A lone tryptophan on a beta strand marked the binding site on RsfS, the ribosomal silencing factor from Bacillota. The site also took in hydrophobic and acidic strand residues, nearby loops and a helical stretch near the C-terminus.

Target sequence: MEIREVILKAISEKKGYDIKDYDTTSLTPFMDHMIIASTNNTRQNYSICQNIKDRLRENGYKLDFKVEGDADSRWLLIDLKDIVVHLFVREERQVYQMDRLYADVPVETYDL

Starting antibody Fv: VH: EVQLVESGGGLVKPGGSLKLSCTASGFRFFLYFFSWVRQTPEKRLEWVAFISPISNLIYYPDTVKGRFTISRDNAENTLYLQMSSLKSEDTAIYYCARQAPPVPDYWGLGTTLTVSS VL: DIQMTQSPSSLSASLGGRVTITCKASQDIGKRVAWYQHKPGKGPRLLIHYASDLQPGIPSRFSGSGSGRDYSFSISNLEPEDVATYYCLQEGLPTSFGAGTKLELK

Structure prediction before any mutation:
Amino acid sequence: MEIREVILKAISEKKGYDIKDYDTTSLTPFMDHMIIASTNNTRQNYSICQNIKDRLRENGYKLDFKVEGDADSRWLLIDLKDIVVHLFVREERQVYQMDRLYADVPVETYDL
Amino acid sequence: EVQLVESGGGLVKPGGSLKLSCTASGFRFFLYFFSWVRQTPEKRLEWVAFISPISNLIYYPDTVKGRFTISRDNAENTLYLQMSSLKSEDTAIYYCARQAPPVPDYWGLGTTLTVSS
Amino acid sequence: DIQMTQSPSSLSASLGGRVTITCKASQDIGKRVAWYQHKPGKGPRLLIHYASDLQPGIPSRFSGSGSGRDYSFSISNLEPEDVATYYCLQEGLPTSFGAGTKLELK
């Protein structure tokens, strides 16, 4: 299973929603994809973060798993080098307008 | 360790220009928003510029709009503030601030601009 | 833009005492307020975010509270190193600061 599919499935398994996968290759050489998802609370945010780590390991990926934020954070940033994941509790996603920054790139919505 | 180091401050006459730099280390620079914030002699903190990770969202307050230009070089991990048409009211300590969600979480020590005749 | 009205502008208090600083936002900001300590020669230091959440490594004698438009920041058991200027900040893009409160010891 491709790394992006592993990540997207891991988010969905823990009930992350409004999951969008932005292809950023035309905007920057520093990453290929930015995945943004919404959650209902900080506990779910952190649970999703840990599930991504676990599912990547189970699928044989040996990645340097770097996270900005902790179990109490309303915005988690997961830096997997070529893929960056942002997890936002509810309204936090709209305050920082992260989706707007990437409005002009190819985007896929993941709802499984 | 997150570090932000400002440089380029100095003494400038009214109407002059100066460019500030902020060099970042200890984190992936391109992932973050940045602000320039200044502390006036009256100890007020005022934001003066804001820039998004890919420079497609930039804001200035009216007090500096048209005179100040924020920019970034993500390959060099460096933030800039080009200032022109400087006024005595621009005298301040200028800070580079990393804006990780939800707040400015790391700041440099500042660089001082003095605008005086 | 959201205006943050911070008061008082200055405080004088005794060691071991308690002080409270307030900020009023021009509109409901949903607990999106942070508090900073600033000492000369140093960059501002983040103490509290989301109205009441202490940053790692910040002593529990610092506290924050509030909702809607009205927010408070308190320091208990004042120590000499607490002499500083304190600022509230509205969390968001762009951000705005209160005017600051200078804390001195008697």

Every structure and effect described here came from computational prediction, and none was measured. Residues are numbered sequentially along each chain, not by an antibody scheme.

In the starting model, target W75 lay against VH P101 in CDR-H3. CDR-H1 covered the strands around target E68 and D79, CDR-H2 gathered around target L101, and VL reached target R74 and E92. Each design was built on the best so far, called the template, and compared with it.

## Design 1: VL R32Y

The VL R32Y variant was predicted to bind worse. In CDR-L1, arginine had formed a salt bridge with target E92 and rested against target V95. Tyrosine kept only the V95 contact. Leaving the glutamate without a polar partner probably cost more than was recovered by new contacts from VH F33 and Q99 to target Y96. The starting design remained the template.

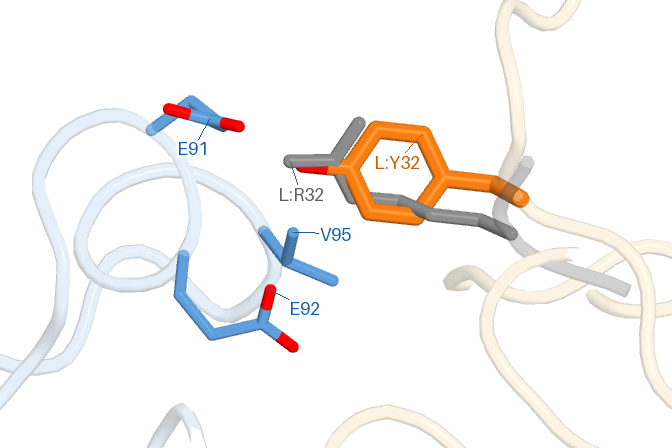
VL R32Y is shown near target E91, E92 and V95, with the old side chain gray, the new one orange and target residues blue. Dashes in these pictures mark polar contacts in a single prediction; only those that persist from model to model count as bonds in the text.

## Design 2: VH L31Y

Introducing VH L31Y gave far looser predicted binding. This CDR-H1 leucine had nestled against target L77, D79 and V84 on the strands. The variant could not be placed reliably on the target, so its contacts were unknown, but a larger, rigid ring may not have fitted where leucine did. The change was dropped.

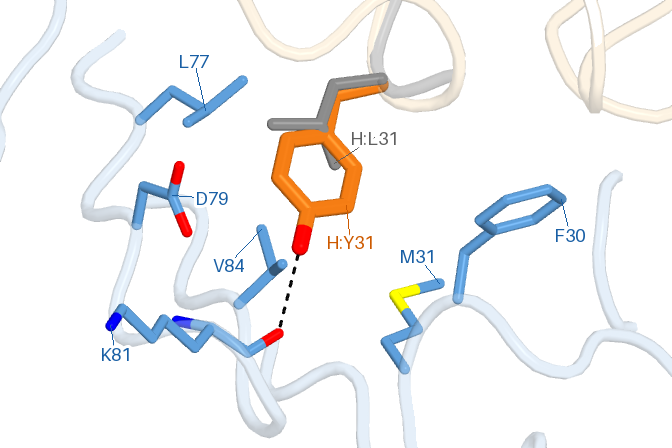
VH L31Y is shown with nearby target residues, including L77, D79 and V84.

## Design 3: VL Y50K

With VL Y50K, modelled binding dropped. The CDR-L2 tyrosine had lain against target R74, and lysine did too, while VH S52 lost touch with target L101. An aromatic ring is a good neighbour for arginine, whereas lysine brings a like charge, which plausibly explained the loss. Tyrosine stayed.

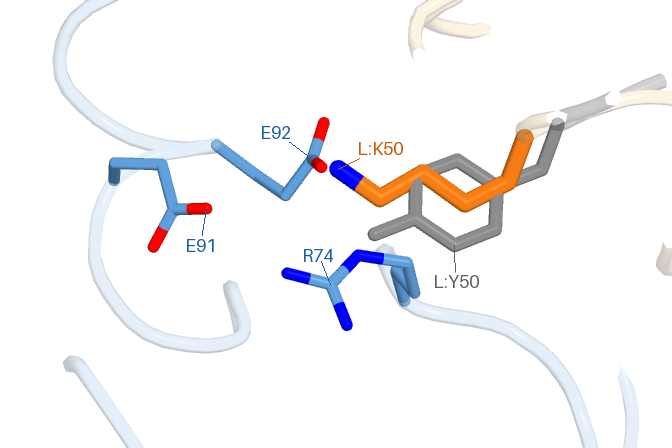
VL Y50K is shown with target R74, E91 and E92.

## Design 4: VH I54T+P102G

The VH I54T+P102G variant was predicted to bind better. In CDR-H2, threonine preserved isoleucine's contact with target Y102 using a smaller, more polar side chain. In CDR-H3, glycine gave up proline's packing and backbone hydrogen bond with target Y96, and only grazed target W75 and Y96.

Elsewhere, VH F33 gained contact with target W75, and VH L57 with target R100. A more flexible loop may have let these residues settle closer, although neither change was tested alone. Both entered the template.

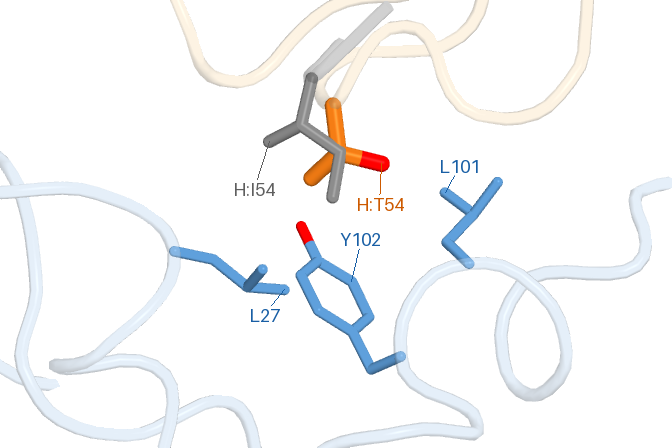
VH I54T is shown with target L27, L101 and Y102.

## Design 5: VH R28Y+F33Y+P101L

Introducing VH R28Y+F33Y+P101L loosened predicted binding greatly, and no dependable arrangement of the complex emerged. In the template, VH R28 had made a salt bridge to target D79 and hydrogen bonds to the backbone of target F30 and K81. VH F33 had met target W75, M98 and L101, and VH P101 had met target E68 and W75.

Losing the arginine's network or adding a hydroxyl to a hydrophobic patch could each have been costly, but the effects could not be separated. The template was unchanged.

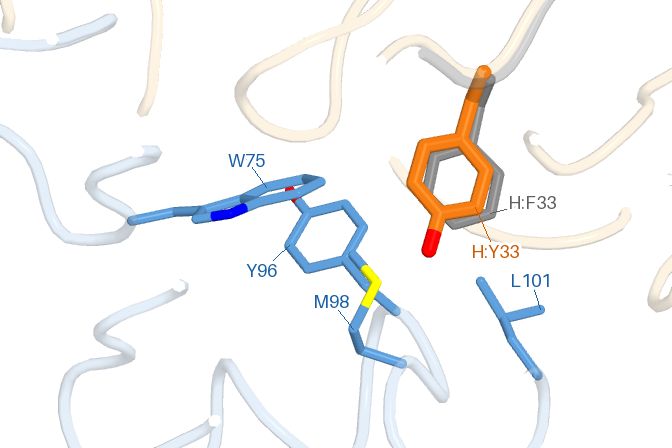
VH F33Y, laid onto the template's pose, is shown with target W75, Y96, M98 and L101.

## Design 6: VH P101G+G102L

With VH P101G+G102L, modelled binding fell sharply. The pair removed the proline ring from beside target E68 and W75 and added bulk where glycine had just brushed target W75 and Y96. The resulting complex was too uncertain to read. CDR-H3 may have needed a side chain at VH 101, little bulk at VH 102, or both. Neither change was kept.

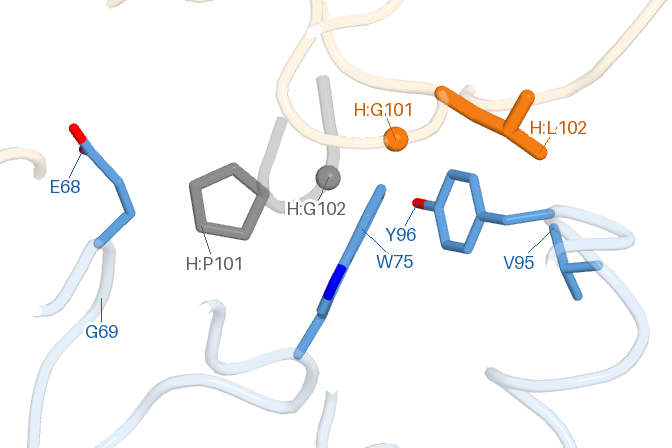
VH P101G+G102L, laid onto the template's pose, is shown with target E68, G69, W75, V95 and Y96.

## Design 7: VL D53K

The VL D53K variant was predicted to bind about as well as the template. The CDR-L2 aspartate had hardly reached target D72, whereas lysine formed a salt bridge with target D70 and a hydrogen bond with target S73. At the rim of an interface, such bonds may only repay the cost of displacing water and restraining a flexible side chain. The change was not carried forward.

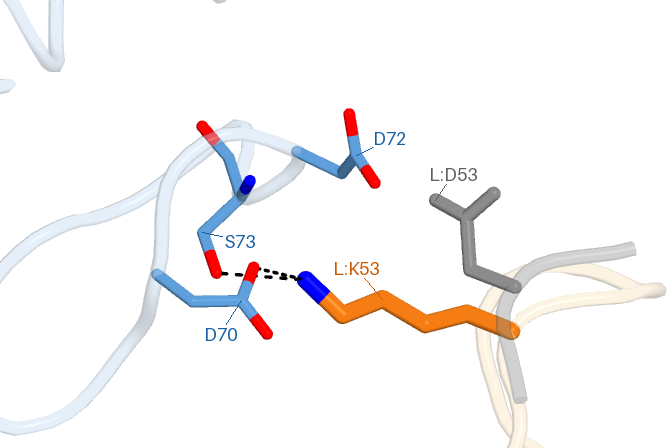
VL D53K is shown with target D70, D72 and S73.

## Design 8: VH L57I+A100G+P101L

Introducing VH L57I+A100G+P101L gave tighter predicted binding. In CDR-H2, isoleucine stayed on target L101 and exchanged target R100 for Q97. In CDR-H3, glycine gave up alanine's contact with target W75, while leucine took over proline's place against target E68 and W75. VL L93 gained contact with target Y96, and VH F33 lost target W75.

Leucine beside a flexible glycine may have fitted the tryptophan better, but the gain belonged to the set, and all three changes entered the template. P101L was thus acceptable in this setting, pointing suspicion toward its companions in design 5.

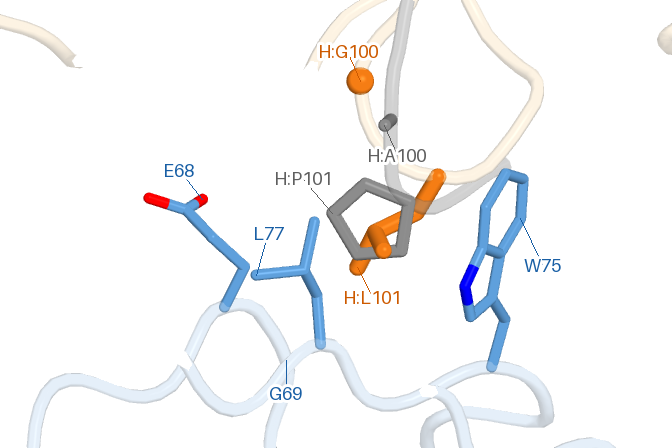
VH A100G+P101L is shown with target E68, G69, W75 and L77.

## Design 9: VH Y32F+T54L+L101P

With VH Y32F+T54L+L101P, modelled binding dropped. In the template, VH Y32 had hydrogen-bonded to target E68, and VH T54 to the backbone of target L101. Their replacements, lacking hydroxyls, offered only packing. The restored proline touched target E68 and W75, as leucine had.

Hydrogen bonds from VH N56 to the target R100 backbone and from VL Y50 to target R74 also disappeared. Lost polar contacts were a plausible cause, though the return to proline may have contributed. The template stood.

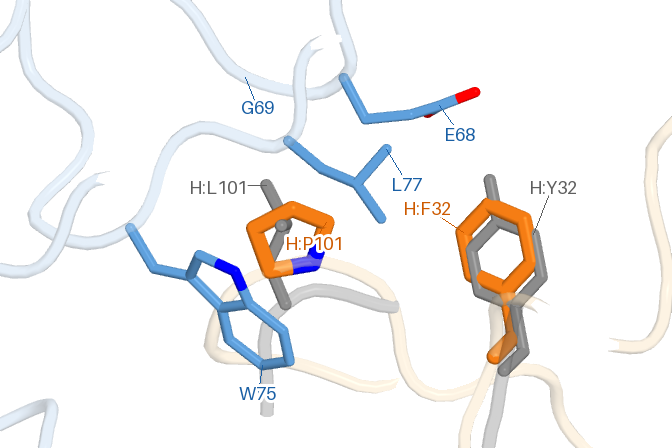
VH Y32F+L101P is shown with target E68, G69, W75 and L77.

## Design 10: VL P94E

The VL P94E variant was predicted to bind better. Neither residue at this CDR-L3 position made a lasting contact with the target, so the benefit appeared indirect. Its neighbour VL L93 gained contact with target Q97, as did VL R32 with target V95 and VH I57 with target R100. Releasing proline's backbone constraint may have allowed this, but the contacts did not show whether glutamate itself mattered. The change joined the template.

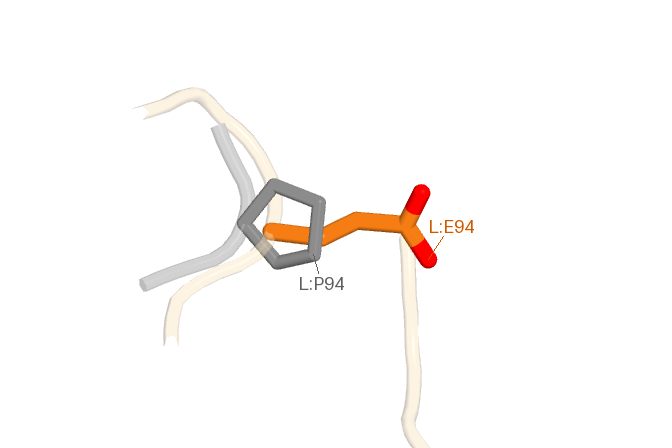
VL P94E is shown with no target residue near enough to draw.

## Design 11: VL R32Y+D53K

Introducing VL R32Y+D53K left predicted binding about steady. Tyrosine again gave up the salt bridge to target E92 and kept target V95, but unlike in design 1, it hydrogen-bonded to the glutamate and lay against it. Lysine again paired with target D70. Either interaction might have offset the missing arginine. The pair was not adopted.

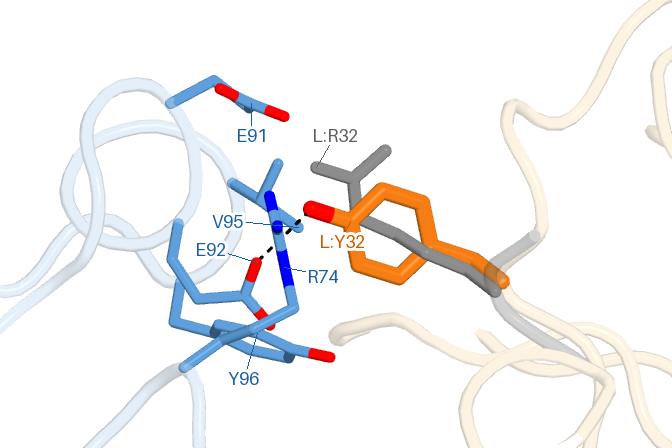
VL R32Y is shown with target R74, E91, E92, V95 and Y96.

## Design 12: VH R28L+Y59R + VL D53Y

With VH R28L+Y59R + VL D53Y, modelled binding fell steeply. Leucine at VH 28 still touched target D79 but lost the salt bridge and the backbone hydrogen bonds. Nearby in CDR-H1, VH L31 and Y32 lost their packing with target D79 and E68, respectively. VH Y59R replaced a hydrogen bond to target Q97 with a positive charge close to target R100, while the new VL tyrosine leaned on target D72.

A loosened CDR-H1 and charge repulsion were both likely contributors, though neither was isolated. All three changes were discarded.

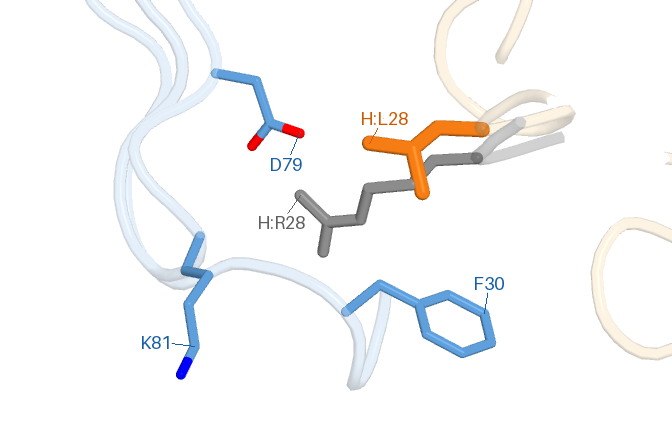
VH R28L is shown with target F30, D79 and K81.

## Design 13: VH N56W

The VH N56W variant was predicted to bind worse. This CDR-H2 asparagine had hydrogen-bonded to the backbone of target R100 and L101. Tryptophan lay against both residues but kept only the bond to R100. Even with added contacts from VH I57, the larger surface apparently did not replace a small amide matched to the target backbone. Asparagine stayed.

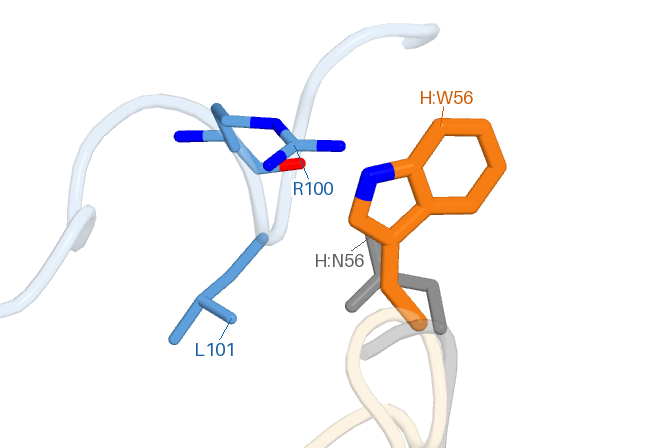
VH N56W is shown with target R100 and L101.

## Design 14: VH P104L + VL R32Y

Introducing VH P104L + VL R32Y made little difference to predicted binding. Neither proline nor leucine at VH 104, in CDR-H3, engaged the target consistently. The VL tyrosine again replaced the salt bridge to target E92 with a hydrogen bond and packing. This suggested that a neutral partner could serve the glutamate without help from VL D53K. The template was retained.

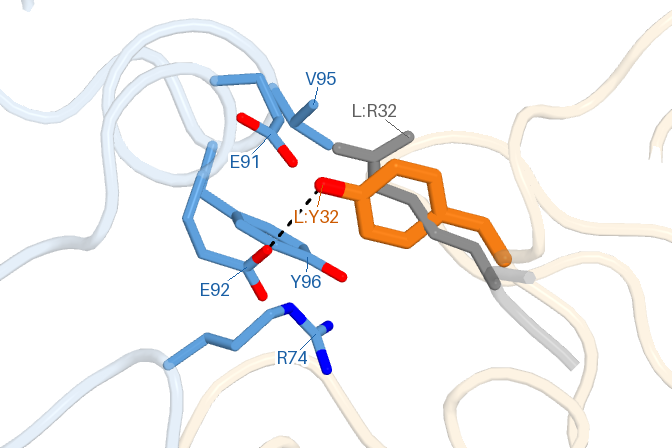
VL R32Y is shown near target E92 and V95, along with R74, E91 and Y96.

## Design 15: VH L101I + VL R32Y

With VH L101I + VL R32Y, modelled binding dropped. Isoleucine met target E68 and W75 as leucine had, and tyrosine behaved as in designs 11 and 14, so the contacts alone did not explain the loss. Because those designs had held steady, isoleucine was the likelier cause, perhaps because branching next to the backbone suited the loop less well. Neither change was kept.

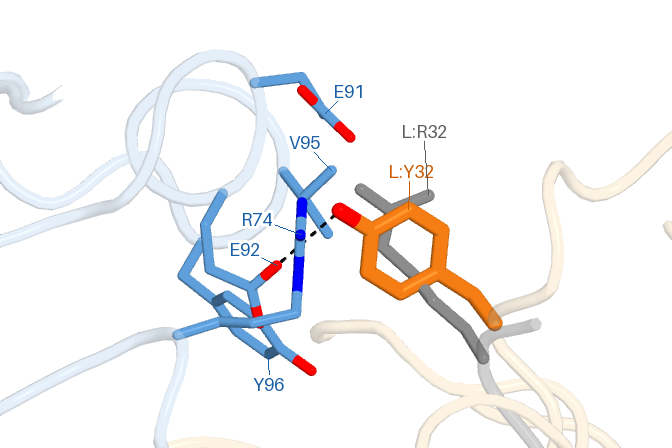
VL R32Y is shown among target R74, E91, E92, V95 and Y96.

## The best design and the target's preferences

Design 10 was the best overall, with a confidently modelled interface and far better predicted binding than the start. It carried VH I54T+L57I+A100G+P101L+P102G and VL P94E.

Final sequences: VH: EVQLVESGGGLVKPGGSLKLSCTASGFRFFLYFFSWVRQTPEKRLEWVAFISPTSNIIYYPDTVKGRFTISRDNAENTLYLQMSSLKSEDTAIYYCARQGLGVPDYWGLGTTLTVSS VL: DIQMTQSPSSLSASLGGRVTITCKASQDIGKRVAWYQHKPGKGPRLLIHYASDLQPGIPSRFSGSGSGRDYSFSISNLEPEDVATYYCLQEGLETSFGAGTKLELK

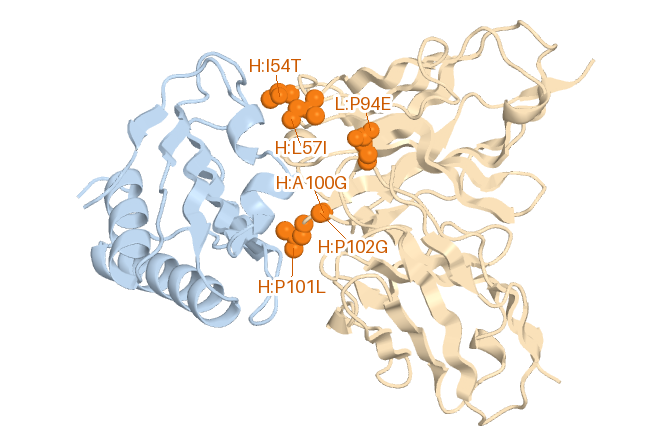
The whole final complex is shown with the target pale blue, the binder pale orange and side chains that differ from the start as orange spheres.

On the target's strands, the predictions favored keeping CDR-H1 intact: arginine at VH 28 for target D79 and the nearby backbone, leucine at VH 31 against target V84, and tyrosine at VH 32, sharing target E68 with VH R98. VH F30, never varied, covered target F30 and M31. Around target W75, they favored phenylalanine at VH 33 and leucine at VH 101 between glycines, though this evidence came from combined changes.

Along the helical stretch, they favored small polar side chains at VH 54 and 56 for the backbone of target R100 and L101, and tyrosine at VH 59 for target Q97. In VL, they favored tyrosine at 50 beside target R74, glutamate over proline at 94, and a polar partner for target E92 at 32, most dependably arginine.

The predictions argued against large rings at VH 31 and 56, positive charges beside target R74 or R100, and trading the VH hydrogen bonds for hydrophobic bulk. An extra salt bridge to target D70 at the rim brought no predicted gain.